A minibinder against phosphoglycerate mutase

The target was phosphoglycerate mutase from Alphaproteobacteria: MFLVRHGESEFNQAFRKTRRDPGIIDPSLTPLGIQQIQQTADFFRDKDIQFCVSSPYQRALQTSAVLFDLTIHNLTVNFLASEQFGFSCDIGSPRSELEKKWPQIDFENLAEVWWPSEPETENAVDKRGALFLQETSNRFLNTDKLVVVSHWGFIKSVTGFSLENGSVVEFREDISNCVVYQPPL

The starting binder was: QIFIFDVKNIEEALRKLVEWALSQGMTFEETAEEFKRQIAEQNGRKVEQYKDAYIESIREYYEELQ

Folding the sequences together gives this model.
């Protein structure tokens, strides 16, 4: 299984200047973020990826759409792969709005307001990370062809790695995890 | 002295840390190390993700308040 941190978002870009929460809700990818993910797509070109699981945040959905053709690949949305709620960027878009913007994507199992109302604890993220791994193991007979598009905090919880935007960690239950790709941008 | 670093109040907490550190005769470097030690003990991933930006804010407060 591969876990990918989304490309640079408008929130990431603004935070470097403000050094504080810039107040950007459910941000999109920047042009640089798109370029980062285009490089990550090249890494996956020879891996024969068959399945994509994405968090419901716009930055993750956009990353998935740059990596794969959403009309051909089996894309599913799983809110368990969401970022730890804490900043303005972790306020989501309602399911009804996501359905309008992403008509090819099935959001049937997503609540209208699917993001938390209060900041999440580290333990809460760790618990849903463990649940995500269990559900993924049960759903996919072979995860070697699975890409999960997620976020810094979730990937840190599941793997212990602090990923740069667009970077890839390979998760294996029976051996040590490792970072296998980082886009040069 | 223990400070709570919360993403909602991070700037106020950093300023209070620097004011306290200056009252103790601490250098910027000692204060940056104390900040890193306290956030690690609080197990705060949201603050850890941006710790280098917050350390730069600590430096700016030192320059401002000296």
């Amino acid at each position: 299984m591969f876990l990918v941190r989304h490309g640079e978002s408008e929130f990431n870009q603004a935070f470097r200047k403000t050094r504080r929460d810039p107040g950007i809700i459910d941000p999109s990818l920047t042009p640089l973020g798109i370029q980062q993910i285009q490089q990550t797509a090249d890494f996956f070109r020879d891996k024969d990826i068959q399945f994509c699981v994405s968090s419901p945040y716009q930055r993750a959905l956009q990353t998935s759409a740059v990596l794969f053709d959403l009309t051909i690949h089996n894309l599913t949305v799983n809110f368990l792969a969401s970022e730890q709620f804490g900043f303005s960027c972790d306020i989501g878009s309602p399911r009804s709005e996501l359905e309008k913007k992403w008509p090819q994507i099935d959001f049937e199992n997503l609540a209208e307001v699917w993001w938390p109302s209060e900041p999440e604890t580290e333990n809460a993220v760790d618990k849903r990370g463990a649940l995500f791994l269990q559900e993924t193991s049960n759903r996919f007979l072979n995860t070697d062809k699975l890409v999960v598009v997620s976020h810094w905090g979730f990937i840190k919880s599941v793997t212990g790695f602090s990923l740069e935007n667009g970077s890839v960690v390979e998760f294996r239950e029976d051996i040590s995890n490792c970072v296998v790709y980082q886009p040069p941008l | 002295q223990i400070f709570i670093f919360d993403v909602k109040n991070i700037e106020e907490a950093l300023r209070k840390l620097v004011e306290w550190a200056l009252s103790q005769g601490m250098t910027f470097e000692e204060t940056a190390e104390e900040f890193k030690r306290q956030i690690a003990e609080q197990n705060g991933r949201k603050v850890e993700q941006y710790k280098d930006a917050y350390i730069e804010s600590i430096r700016e407060y030192y320059e401002e308040l000296q």

Nothing here was measured at the bench; structures and outcomes alike came from computational prediction.

The first variant combined Q49->Y and E60->W in the binder's third helix, where Q49 had rested against target W152 and E60 had formed a salt bridge with target R19. Predicted affinity decreased sharply. The binder could no longer be placed reliably, so neither the added bulk nor the lost charge could be singled out.

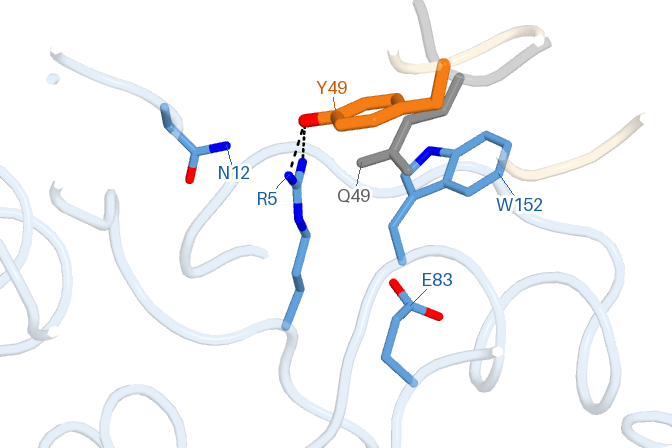
Q49->Y, with the old side chain in gray, the new one in orange, and target R5, N12, E83 and W152 in blue. The close-ups each come from a single predicted structure, whose polar contacts are dashed; the text goes by what most predictions agree on, which may be fewer bonds.

S57->D, also made on the starting design, replaced a third-helix serine that hydrogen-bonded to target R19. The result was a large decrease in predicted affinity, with no dependable binding mode. An acid beside an arginine would ordinarily be reasonable, and the contacts offered no explanation.

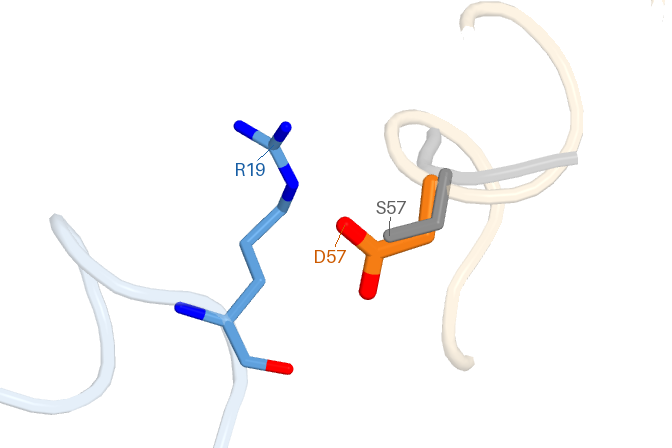
S57->D near target R19, with the variant superimposed on the earlier design's pose.

G44->A altered the loop just before the third helix, where the glycine grazed target E122. Predicted affinity increased, and this became the current lead. Alanine made no more contact than glycine had, and binder R45 lost its packing against target K156. The benefit may instead have come from restricting a flexible backbone at the helix entrance.

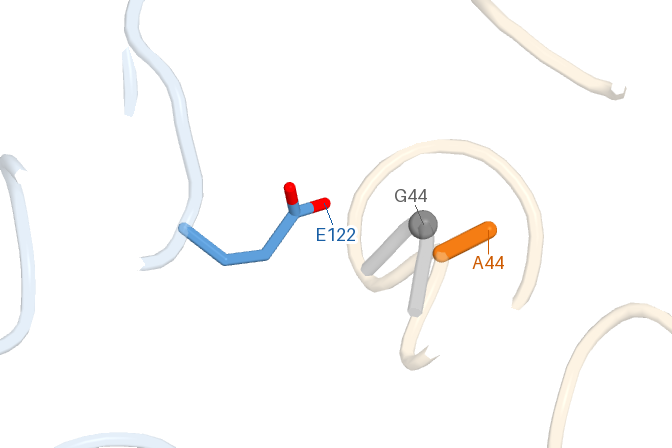
G44->A beside target E122.

Next door, R45->P removed an arginine that lay against target E122, W152 and S157, paired with D126, and hydrogen-bonded through its own backbone to E122. Predicted affinity fell steeply, and the modelled complex became uncertain. Proline has no amide hydrogen and constrains the main chain, so it probably disrupted that backbone bond.

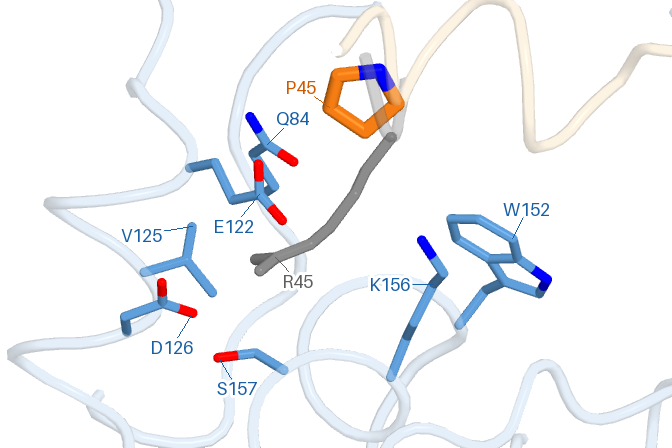
R45->P among target residues including E122, D126, W152 and S157.

R45->M changed the same arginine to a flexible, uncharged side chain. Predicted affinity was essentially unchanged, and the current lead kept arginine. Methionine preserved the backbone bond and packed against target E122 and K156, without the salt bridge to D126. Together with the proline result, this suggested that the backbone mattered more here than the charge.

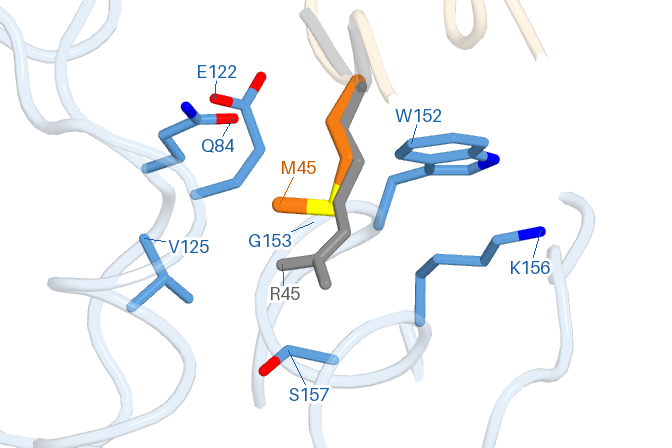
R45->M with nearby target residues, including E122, W152 and K156.

A53->E and E60->D came together, farther along the third helix. A53 had touched target F15 and R19, while E60 paired with that same arginine. An increase in predicted affinity carried both mutations into the current lead. E53 kept the alanine's contacts and also reached target R16, and D60 retained the salt bridge. An extra acid plausibly suited this arginine-rich patch, although the two contributions were not separated.

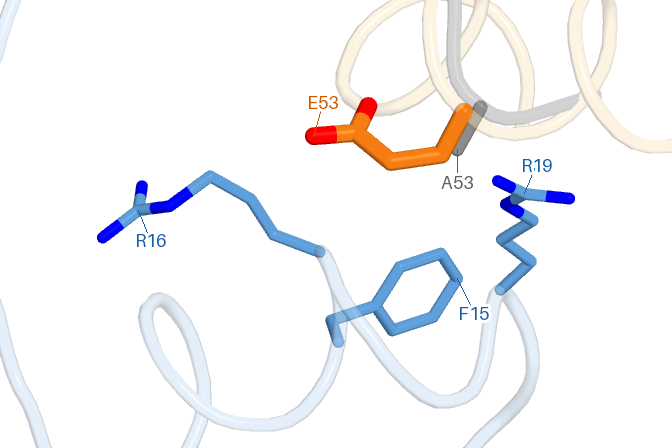
A53->E against target F15, R16 and R19.

V7->T and K8->E changed a loop near the binder's N terminus, where V7 leaned on target F87 and K8 had no persistent partner. Predicted affinity held about level, so neither was retained. T7 still met F87, now also touching target G86 and hydrogen-bonding to its backbone, and E8 reached target P119. Binder E53, however, lost contact with target R16, perhaps offsetting those gains.

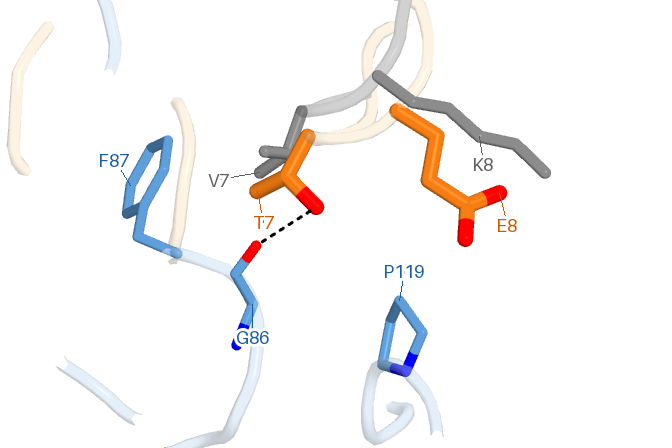
V7->T and K8->E with target G86, F87 and P119.

Y50->N shortened a third-helix tyrosine that sat among target F11, F15 and F87 and hydrogen-bonded to N12. Predicted affinity decreased greatly. Asparagine kept only the contact with F15. It was probably too small and polar to fill this aromatic site, and too short to reach N12.

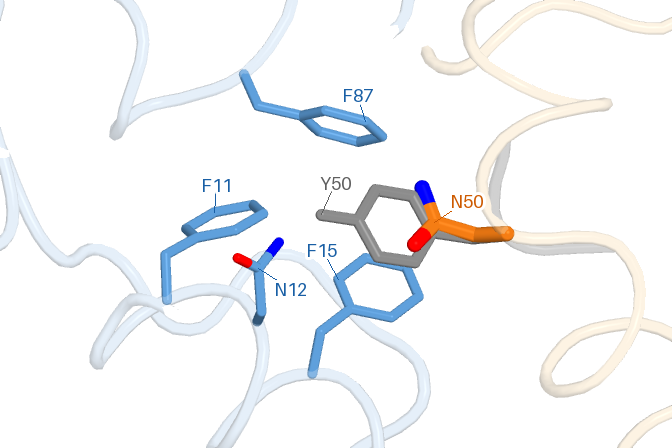
Y50->N amid target F11, N12, F15 and F87.

Another variant paired E48->D with E53->Y in the third helix. E48 had packed against target W152, and E53 against target F15, R16 and R19. Predicted affinity decreased, and both glutamates stayed. The shorter D48 only brushed W152, whereas Y53 kept the same neighbors without the negative charge. Either the reduced reach or the poorer charge match could have been responsible.

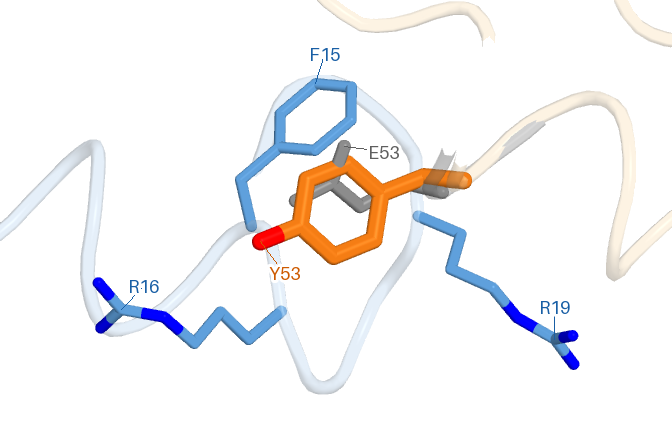
E53->Y alongside target F15, R16 and R19.

S57->D was then made on the current lead, in which the serine only skimmed target R19. Predicted affinity increased, and the aspartate was carried forward. D57 formed salt bridges with target R19 and R20, while binder I10 gained contact with R20 and binder R45 regained target K156. Charge pairing was the likely benefit. Because the identical mutation had fared so badly in the starting design, its value apparently depended on some combination of binder A44, E53 and D60, perhaps through how the helix was seated.

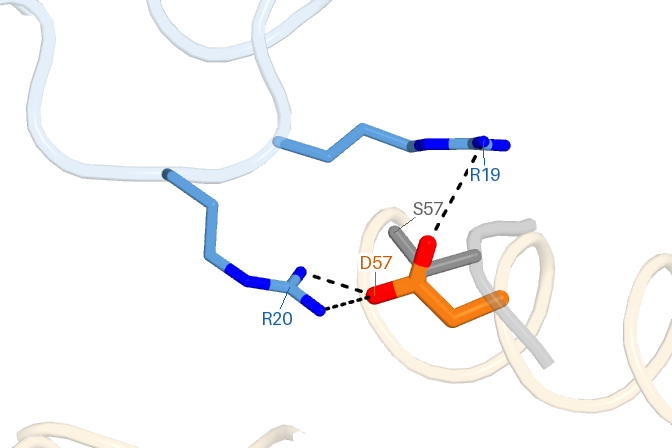
S57->D with target R19 and R20.

Y50->F removed only the hydroxyl from the tyrosine that bonded to target N12 and nestled among F11, F15 and F87. The decrease in predicted affinity was large, and no convincing complex emerged. An aromatic ring alone was evidently insufficient, which pointed to the bond with N12 as an important anchor.

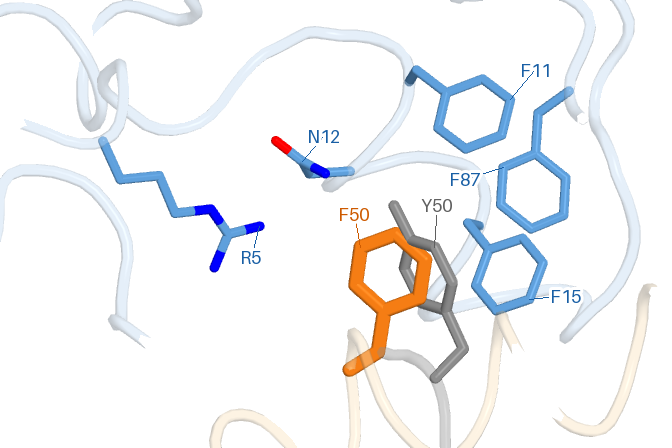
Y50->F with target R5, F11, N12, F15 and F87.

Y50->I and D57->L put aliphatic side chains in place of that tyrosine and of the aspartate bridging target R19 and R20. Predicted affinity dropped far below that of the current lead. The binder's placement was too uncertain for new contacts to be read. The result fitted the other replacements of Y50, though removing the acid may have contributed.

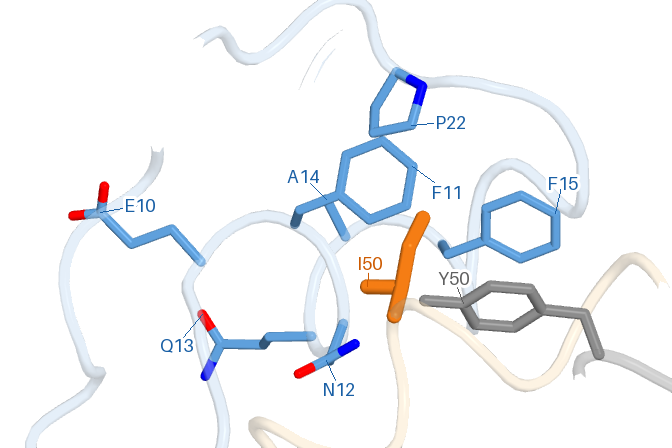
Y50->I superimposed on the earlier design's pose, near target residues including F11, N12 and F15.

V7->N and K46->Y changed a loop residue and a third-helix residue that both touched target F87. K46 also lay against target Q84 and G86, bonded to the Q84 backbone and formed a salt bridge with D90. The pair decreased predicted affinity and was dropped. N7 kept F87 and bonded to the target's G86 backbone. Y46 packed along target Q84, F85 and G86 and bonded to the backbones of F85 and E120, but lacked the D90 and F87 contacts, and binder R45 lost target K156. The new hydrogen bonds seemingly did not repay those losses, though neither mutation was tested alone.

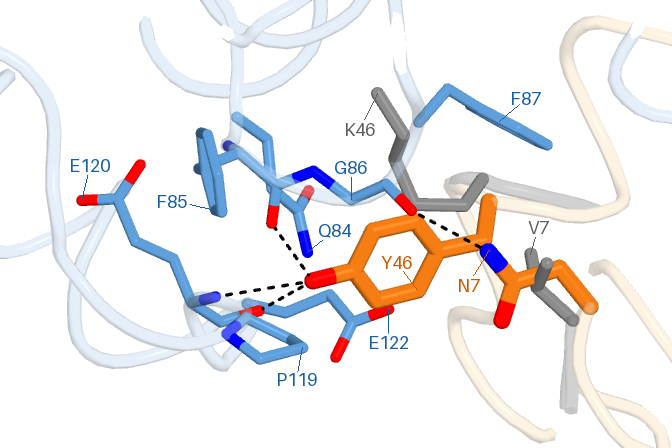
K46->Y and V7->N with target residues including Q84, F85, G86, F87 and E120.

K8->Y replaced the loop lysine, which in the current lead made glancing contact with target P119. There was no appreciable change in predicted affinity, and lysine remained. The tyrosine rested on P119 and hydrogen-bonded to the backbone of target G86, while binder K46 lost its contact with G86. As before, gains at this loop may have been traded against losses elsewhere.

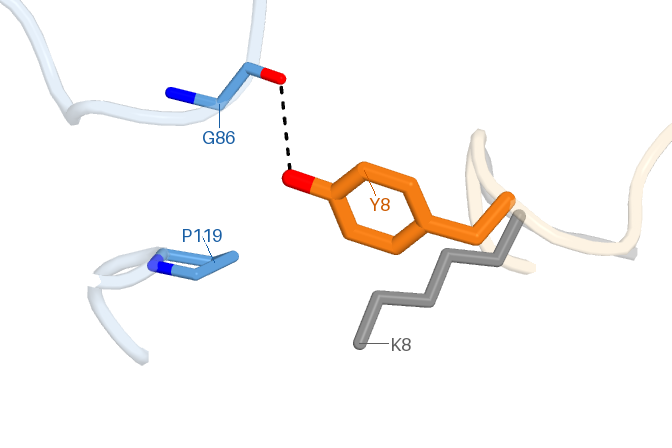
K8->Y beside target G86 and P119.

E56->R and D57->F removed adjacent third-helix acids, the first lying against target R19 and the second paired with R19 and R20. Predicted affinity went down. R56 still touched R19 and bonded to the backbone of target R16, but F57 scarcely met either of the aspartate's partners. Target R20 lost binder I10, touched binder E11 and lay close to the like-charged binder R15, while binder R45 lost target W152 and K156. Presenting a less acidic surface to a basic patch was the likely cost.

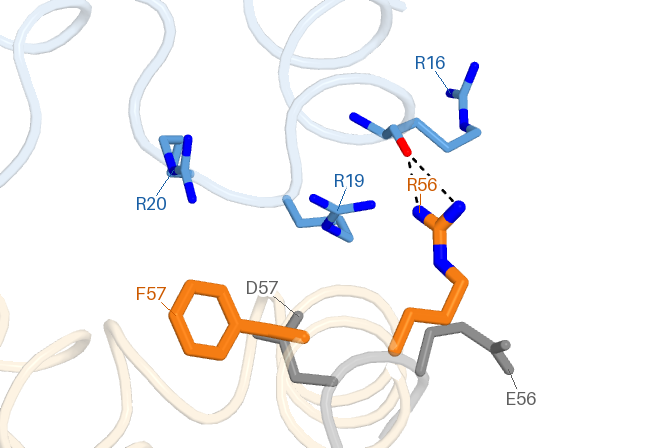
E56->R and D57->F facing target R16, R19 and R20.

The best design overall carried G44->A, A53->E, S57->D and E60->D, with a confidently modelled interface and a predicted affinity far above that of the start: QIFIFDVKNIEEALRKLVEWALSQGMTFEETAEEFKRQIAEQNARKVEQYKDEYIEDIRDYYEELQ

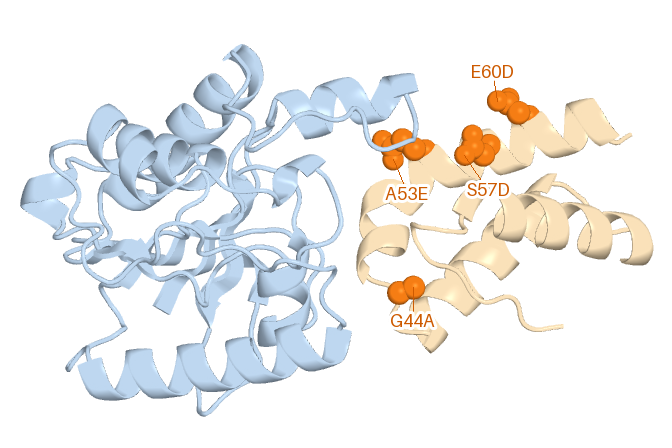
The whole final complex, with the target in pale blue, the binder in pale orange and the side chains that differ from the start as orange spheres.

The predictions favored an interface carried mainly by the binder's third helix. Position 50 called for tyrosine, with its ring among target F11, F15 and F87 and its hydroxyl available to N12; every variant that replaced it suffered badly. Acids were favored at binder 53, 56, 57 and 60, facing target R16, R19 and R20, although only D57 was tested alone and its benefit depended on the surrounding sequence. Alanine was preferred to glycine at 44, and position 45 accepted arginine or methionine, both of which kept the backbone bond to target E122.

On the weaker evidence of paired mutations, the predictions also favored keeping binder K46 near target D90, and binder E48 and Q49 against target W152. Extra contacts from binder positions 7 and 8 brought no predicted gain. The changes to avoid were proline at 45, loss of the tyrosine at 50, and hydrophobic or basic replacements for the acids facing the target's arginines.